Biochemist: The target is a PhoH-like protein, with this sequence: MSQTTSQANRIITLTLEPNDPRRLANLSGQRDEHFKLIEERLGVTLRNRGNTFQLAGPGARSKAAANVLERLYRETEASDLTPDMVHLFLQESGLEAIEEEEDAIGDSDLLMRTPKALIKPRGQNQQSYVASIRAHDINFGIGPAGTGKTYLAVAAAVEALNRQEVRRILLVRPAVEAGEKLGFLPGDLAQKIDPYLRPLYDALYEMIGFEQVNKLIERQVIEIAPLAYMRGRTLNNAYIILDESQNTTREQMKMFLTRIGFGSTAVITGDVTQVDLPRGQSSGLIQVLDVLKDTQGIGVTHFAAKDVVRHPLVQRIIEAYDHFEAEQEDAERARREQRDARREAQAEERQIRKSQSQGPADYGESS

The starting minibinder is: SIFARIRRLVRRLKRLFRRIDRLYAELLRALQGGGGTPAEIERLRREAREAERAAIRTSDRLERAGRRFLS

Predicted structure:
């Protein structure tokens, strides 16, 4: 029989070195409890003879099981394993293998390719944001610092430029008292003059490289300019990013939105906790979010505090712990439901024995 | 133990996330509805920034604990 799906079962043979009976006993746990946990969590069949293991299951899950066994065996050298340690390794390694499988098989539409980096949105809000950016001409990314809202917007702009979907990138900032175009200055000097520019230059350098960014700025393919620079202009065939948009006035935001021309895409990023306007002025971002909340053709993504986590390891640990807790909750609910069903069956049996009359009592039967 | 420490750090981080989300929602509502006094808005901003700093510190500690466990 041939398997035609990408999830075809595989058998992986793994030999754990060195062959140490004490460590192998530690690995298996009492009555093979650790092996059973691996089988249950990853959906694989595990068999072994000494230090040689056979792991059968869907390809990604068999690979995850092998990785888990190797990591756990290494740990047996230093300490006795506990079920808590096995659970943590399972969640961490299982998530890695599933993520690799999704990258190889699944939704590559969310990956953004830049010259020096492959940018993957992490978590549902970043993924929704990237999907929204690709689906709409105007998008808002709203949330705390460190959520990736500006970083992902820059990645999308660089990708669009490389695909020749736009002819240039315009990075716009709301407040510059001098009012001059700063993109003509060398990058390190521009960063010293305006601290808001540092994160934008850092992202461009990571994605494109220092020398190439400087060439693109010199050729005006990438332009970093104050918001006032857009007055009286319509920008066509450009990828436009308005960063720090919480620091726009109502008039500035309206002016910006009216300058987005044919073939252009705009992403507006902001953080309501960072408003830095003169007293008596309202944020244009705050007003426009209320005005445009139901407007077709405009995307709005709100990031949450959980999106602030920048360390991939920390994010994976949290996700592993969430997954483990969700599985324990499901198992406990299943046990409760089984107990309740047994109680209802016993109550029904008792009622039948007590009475041969019609109209049995309502014992909390539900839909 | 290192597992107990990781578990405590994860729980603390989740509590901080919930607090930050509540503060952000209250701040947005106060700014949009005009019902917040300037003093109340300043308090919400300060509390949100403090909670964000605490979340970053907790995340850094969790990253270090996770690295030690896995290395």
């Amino acid at each position: 029989m041939s398997q035609t799906t990408s999830q075809a079962n595989r058998i992986i043979t793994l030999t754990l070195e060195p062959n140490d009976p004490r460590r192998l006993a530690n690995l298996s746990g009492q009555r093979d409890e650790h092996f059973k946990l691996i089988e249950e969590r990853l959906g694989v069949t595990l068999r072994n003879r000494g230090n040689t293991f056979q792991l059968a299951g869907p390809g990604a899950r068999s690979k995850a099981a092998a990785n888990v066994l190797e990591r756990l065996y290494r740990e047996t050298e230093a300490s006795d394993l506990t079920p808590d340690m096995v659970h943590l390794f399972l969640q961490e390694s299982g998530l890695e293998a599933i993520e690799e499988e999704e990258d190889a098989i699944g939704d590559s539409d969310l990956l953004m390719r830049t010259p020096k980096a492959l940018i993957k949105p992490r978590g549902q809000n970043q993924q929704s944001y990237v999907a929204s950016i690709r689906a709409h001409d105007i998008n808002f990314g709203i949330g705390p610092a460190g959520t990736g809202k500006t970083y992902l917007a820059v990645a999308a702009a660089v990708e669009a430029l490389n695909r020749q979907e736009v002819r240039r990138i315009l990075l716009v900032r709301p407040a510059v008292e001098a009012g001059e175009k700063l993109g003509f200055l060398p990058g390190d000097l521009a960063q010293k003059i305006d601290p808001y520019l540092r994160p934008l230059y850092d992202a461009l350098y990571e994605m494109i490289g220092f020398e190439q960014v400087n060439k693109l700025i010199e050729r005006q393919v990438i332009e970093i300019a104050p918001l006032a620079y857009m007055r009286g202009r319509t920008l066509n065939n450009a990828y436009i990013i308005l960063d720090e948009s919480q620091n726009t006035t109502r008039e500035q935001m309206k002016m910006f939105l009216t300058r987005i021309g044919f073939g252009s895409t705009a992403v507006i990023t902001g953080d309501v906790t960072q408003v830095d306007l003169p007293r008596g002025q309202s944020s244009g971002l705050i007003q426009v979010l209320d005005v445009l909340k139901d407007t077709q053709g405009i995307g709005v993504t709100h990031f949450a505090a959980k999106d602030v986590v920048r360390h991939p390891l920390v994010q994976r640990i949290i996700e592993a712990y969430d997954h483990f807790e969700a599985e324990q909750e499901d198992a406990e609910r299943a046990r409760r439901e089984q107990r309740d069903a047994r109680r209802e069956a016993q109550a029904e049996e008792r009622q039948i024995r007590k009475s041969q009359s019609q109209g049995p009592a309502d014992y909390g039967e539900s839909s | 133990s290192i597992f107990a420490r990781i578990r405590r750090l994860v729980r603390r981080l989740k509590r901080l996330f919930r607090r930050i989300d509540r503060l952000y929602a209250e701040l947005l509502r106060a700014l949009q509805g005009g019902g917040g006094t300037p003093a109340e808005i300043e308090r919400l901003r300060r509390e949100a920034r403090e909670a964000e700093r605490a979340a970053i510190r907790t995340s850094d500690r969790l990253e270090r604990a996770g690295r030690r466990f896995l290395s």

Structural biologist: The structures and changes in binding discussed here are all computed predictions, not measurements.

Biochemist: The first candidate has the binder mutations R11→L, F17→Y and D21→N. On the target, R11 hydrogen-bonds to Y321, F17 rests on A305, K306 and V309, and D21 hydrogen-bonds to the A305 backbone. Is it predicted to bind more strongly?

Structural biologist: No, it appears to bind far more weakly, and has no reliable pose. Lost hydrogen bonding could contribute, but no mutation can be singled out.

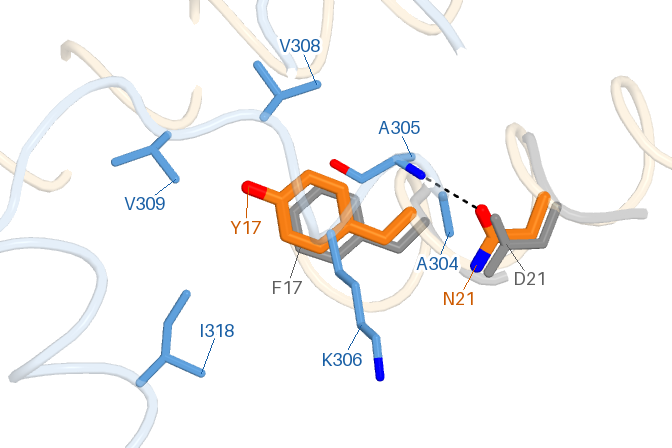
F17→Y and D21→N near target A305, K306 and V309, with old side chains gray, new ones orange and target residues blue. Each close-up shows one of several predicted models, with close polar atoms joined by dashes; the text counts only contacts that most of the models share.

Biochemist: Take L13→Y, L28→Q and R67→L. L13 only grazes the target's V309, V314 and I318, L28 its V272 and I286, and R67 its L313. Is binding better or worse than with the parent sequence, our best so far?

Structural biologist: Much worse, by prediction, with no dependable placement. Such light contacts don't explain the loss.

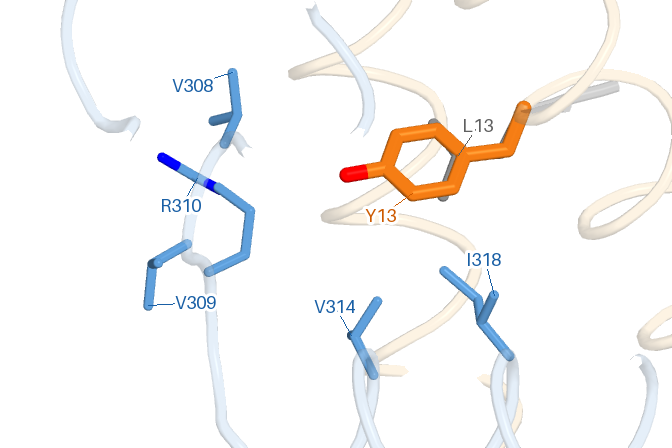
L13→Y near target V309, V314 and I318.

Biochemist: In the binder's second helix, E63 lies against target H311 and V314. Up, down or flat after E63→V?

Structural biologist: Predicted binding is down, and the pose is uncertain. Valine branches close to the backbone, which may suit this helical position poorly.

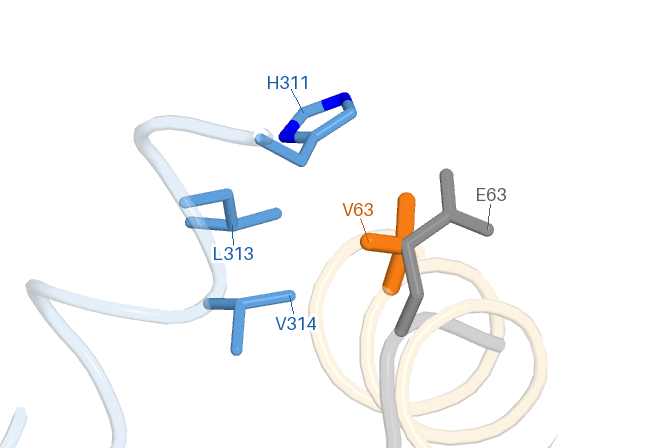
E63→V near target H311, L313 and V314.

Biochemist: What happens with F17→K, Y24→L and L27→F? F17 sits on the target's A305, K306 and V309. Y24 covers its G143, P144, V272 and T273, hydrogen-bonding to D271 and the V272 backbone. L27 meets V272 and T273.

Structural biologist: Modelled binding deteriorates. K17 loses V309, F27 keeps only V272, and L24 just brushes T273. Leucine lacks tyrosine's reach and hydroxyl, a plausible cause, though the mutations aren't separated.

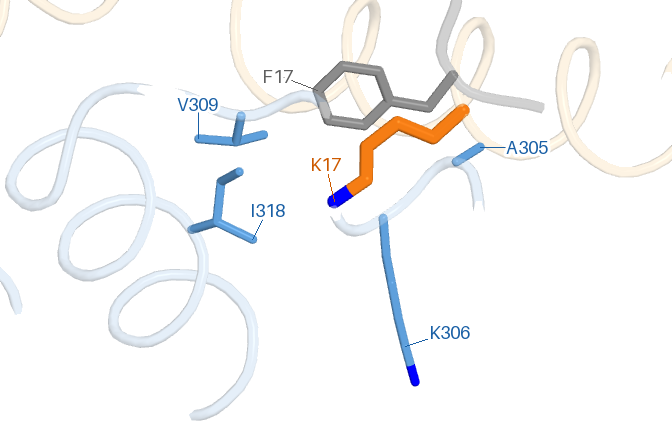
F17→K near target A305, K306 and V309.

Biochemist: Q32 touches target I286, and E63 touches target H311 and V314. Could Q32→R with E63→T weaken the interaction?

Structural biologist: Yes, it is expected to, and no convincing pose emerges. Threonine branches like valine, but the arginine could also be responsible.

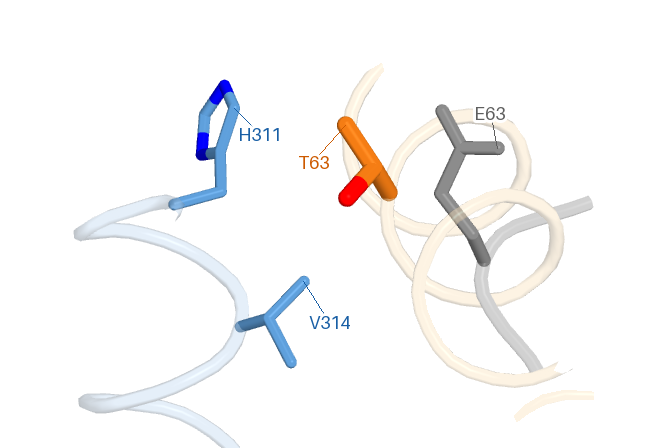
E63→T near target H311 and V314.

Biochemist: Is F17→L alone, replacing the ring on target A305, K306 and V309, predicted to bind more strongly?

Structural biologist: No, it appears comparable. Leucine keeps those contacts, so the ring seems dispensable. The parent sequence is still the starting one.

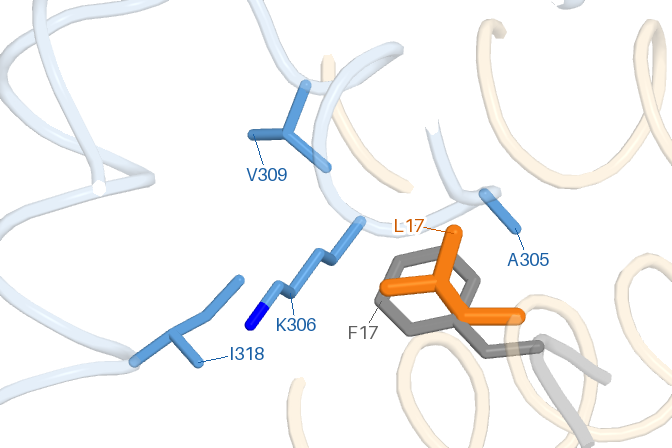
F17→L near target A305, K306 and V309.

Biochemist: Tell me whether L31→A with E63→K is better or worse. L31 leans on the target's I286, and E63 on its H311 and V314.

Structural biologist: Worse, in the model. Both new residues keep those partners, but binder D60 loses its hydrogen bond to target H311. Alanine's smaller surface or the reversed charge might be the cost.

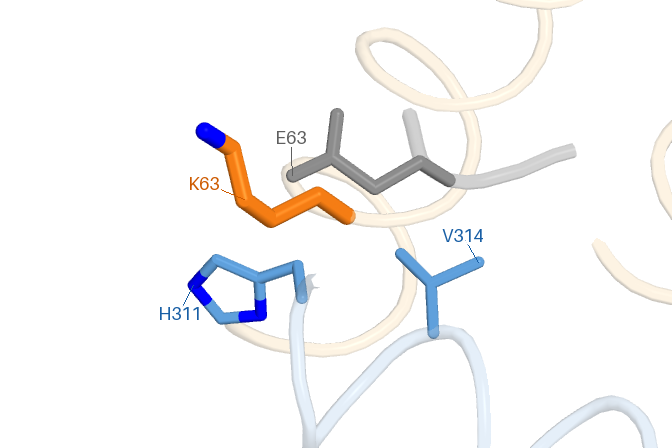
E63→K near target H311 and V314.

Biochemist: Now F17→L, S59→D and E63→Y. F17 contacts the target's A305, K306 and V309, S59 skims its V309, H311 and V314, and E63 meets the latter two. Up, down or flat?

Structural biologist: Up, by prediction, so this becomes the parent sequence. D59 settles against V309, H311 and V314, and makes a salt bridge and a backbone hydrogen bond with target R310, which also pairs with binder D60. Y63 lies on H311 and L313, while L17 lets go of V309 and binder Y24 loses its bond to D271. F17→L alone was neutral, so the gain probably comes from 59 or 63, perhaps through charge pairing.

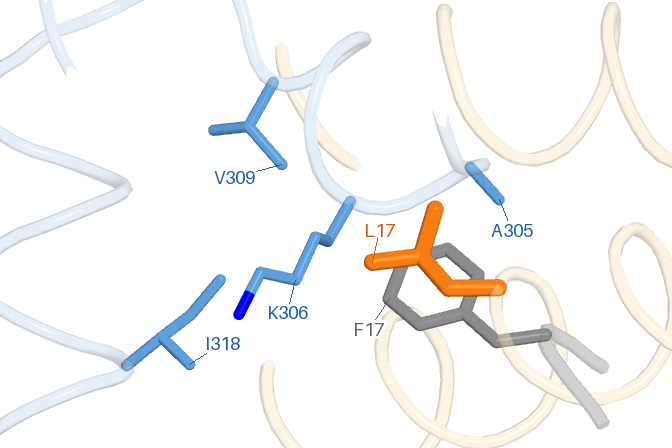
F17→L near target A305, K306, V309 and I318.

Biochemist: Early in the first helix, F3 now sits against target E75, M85 and F89. What happens with F3→M?

Structural biologist: Predicted binding improves greatly, and this is the new parent sequence. M3 nestles against target M85 and L88. Elsewhere, binder D21 gains contact with A305, and binder L70 with I317. A flexible nonpolar chain may fit this greasy patch better than a rigid ring.

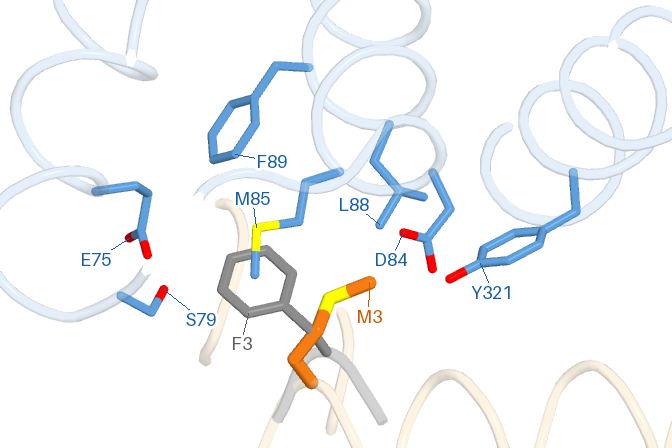
F3→M near target E75, M85, L88 and F89.

Biochemist: V10 rests on target Y321. Could V10→T weaken the interaction?

Structural biologist: Unlikely; computed binding stays similar. Threonine has nearly valine's shape and still meets Y321, which may be all that is needed. We keep valine.

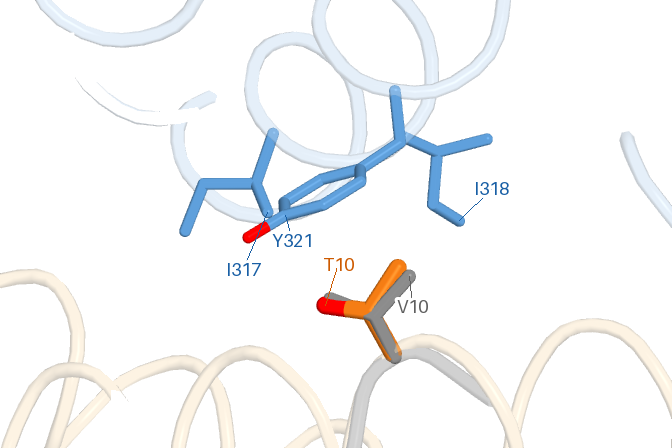
V10→T near target I318 and Y321.

Biochemist: Consider Q32→N, G66→E and F69→Y. Q32 now lightly touches the target's I286, L289 and D290, G66 is just within reach of its L313 and I317, and F69 lies on its E75 and F89. Is stronger binding predicted?

Structural biologist: No, it appears far weaker, without a trustworthy pose. Glutamate may crowd a nonpolar spot where glycine fitted, but that is only one possibility.

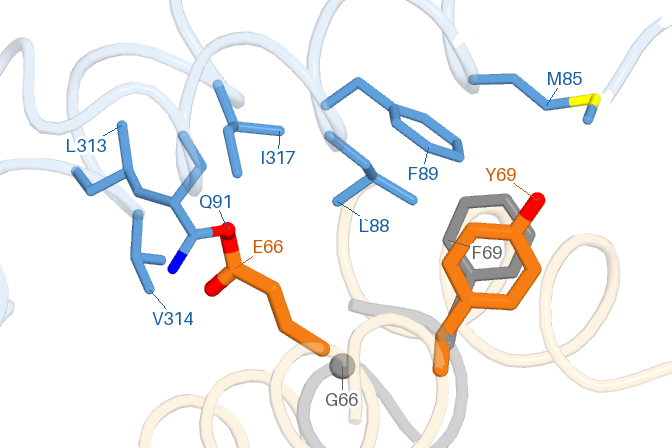
G66→E and F69→Y near target F89, L313 and I317.

Biochemist: K14 lies along target I318 and forms salt bridges with target D322 and E325. Does K14→N leave binding better or worse?

Structural biologist: Far worse, the prediction says. Asparagine hydrogen-bonds to D322, but the salt bridges and I318 contact go. This acidic patch seems to need a long, positive side chain.

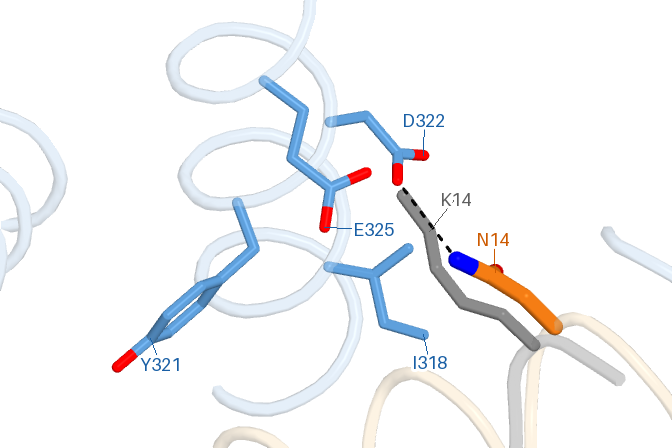
K14→N near target I318, D322 and E325.

Biochemist: Up, down or flat after Y24→Q, E52→I and L70→A? Y24 covers the target's G143, P144, V272 and T273, and E52 is near its like-charged D271. L70 touches target F89, E92 and I317, with a backbone hydrogen bond to target R71.

Structural biologist: Sharply down, as modelled. I52 reaches P144, but Q24 hardly meets P144, T273 and A305, and A70 only skims target R71 and R74. Lost packing at 24, 70 or both probably outweighs any benefit at 52.

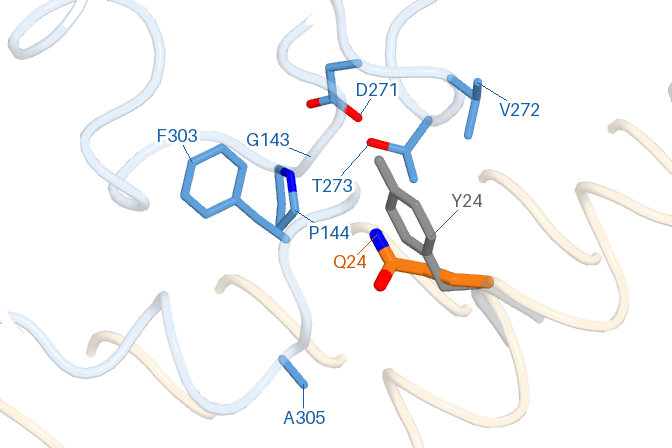
Y24→Q near target G143, P144, V272 and T273.

Biochemist: What happens with K14→R, at the lysine touching target I318 and paired with D322 and E325?

Structural biologist: Predicted binding stays level. Arginine gives up I318 but keeps the salt bridges, suggesting that charge is what matters. Lysine stays.

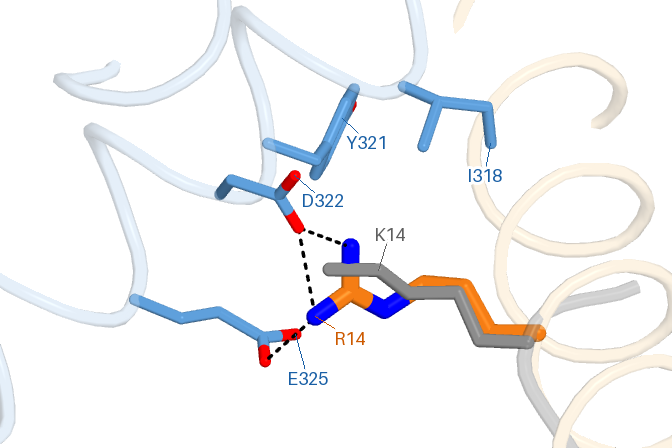
K14→R near target I318, D322 and E325.

Biochemist: Y63 lies on target H311 and L313. Could Y63→S weaken the interaction?

Structural biologist: Unlikely; it is expected to stay similar. Serine touches only H311, whose hydrogen bond passes from binder D59 to D60. We keep tyrosine, but its ring seems unnecessary, which points toward D59 for the earlier gain.

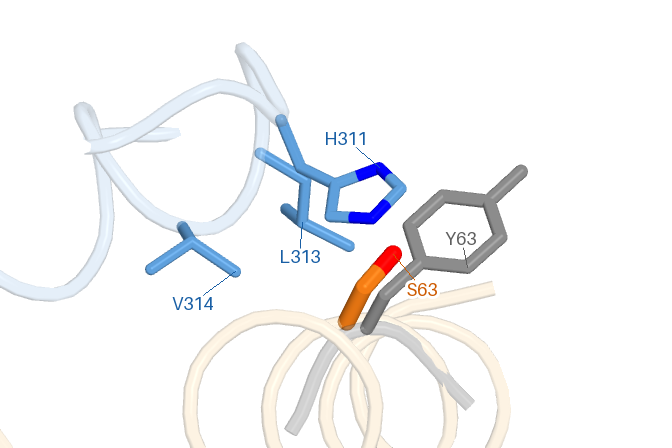
Y63→S near target H311 and L313.

Biochemist: L17 contacts target A305 and K306, and E52 sits close to the acidic target D271. Is L17→M with E52→L predicted to bind more strongly?

Structural biologist: Yes, it appears to, and both enter the parent sequence. M17 keeps the same partners, while L52 settles on target P144 and V308. Trading charge repulsion for nonpolar contact is a likely reason, although methionine may contribute.

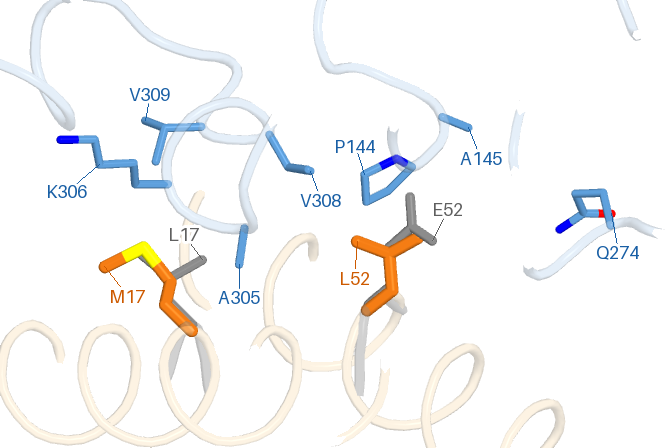
L17→M and E52→L near target P144, A305, K306 and V308.

Biochemist: Tell me whether R49→N with L62→Q is better or worse. R49 brushes the target's T273 and Q274, and L62 presses on its V314 and I317.

Structural biologist: Much worse, by prediction. N49 hydrogen-bonds to T273 and Q274, but Q62 loses I317. The pose shifts, taking binder M3 off target M85 and L88. A polar amide may suit the nonpolar surface under 62 poorly, though 49 changes too.

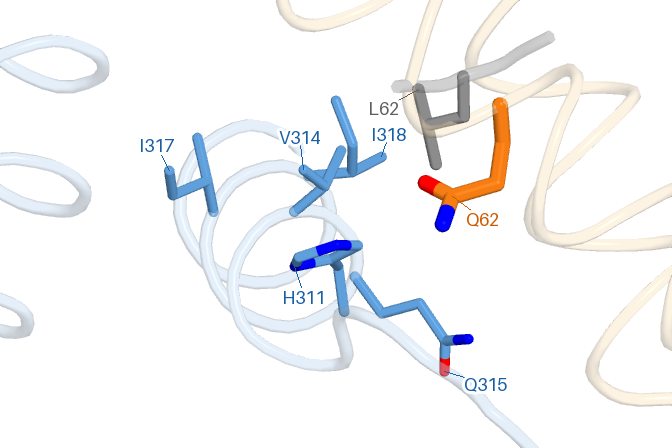
L62→Q near target H311, V314 and I317.

Biochemist: Which design is best overall?

Structural biologist: The one carrying F3→M, F17→M, E52→L, S59→D and E63→Y. It is predicted to bind far better than the start, with a confidently modelled interface: SIMARIRRLVRRLKRLMRRIDRLYAELLRALQGGGGTPAEIERLRREAREALRAAIRTDDRLYRAGRRFLS

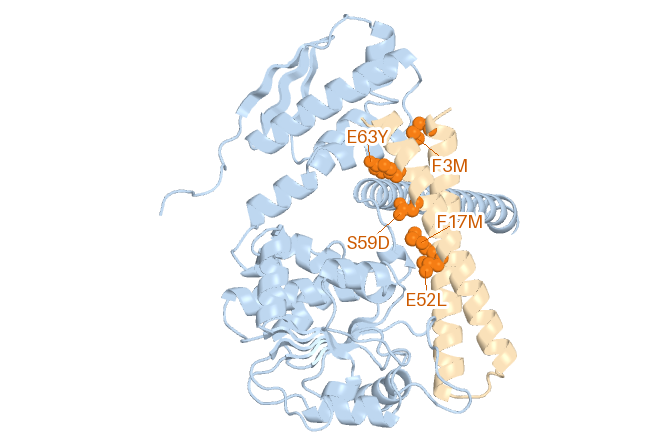
The final complex, with the target pale blue, the binder pale orange and side chains that differ from the start as orange spheres.

Biochemist: What does this target want from a binder?

Structural biologist: The predictions favor nonpolar packing along both binder helices, combined with well-placed charges. The clearest evidence is for methionine at 3, against target M85 and L88, and lysine or arginine at 14, facing target D322 and E325.

With less certainty, since these changed in groups, they favor aspartate at 59, joining binder D60 beside target R310, and leucine at 52, on target P144 and V308. The same caveat applies to keeping tyrosine at 24 over the target loops around P144 and V272, leucine at 62 on target V314 and I317, and leucine at 70 on target F89 and I317.

There is latitude elsewhere: valine or threonine at 10, phenylalanine, leucine or methionine at 17, and tyrosine or serine at 63. The predictions argue against a short neutral residue at 14 and valine at 63. More tentatively, they discourage an acid near target D271, and shrinking the side chains at 24 and 70 or making 62 polar.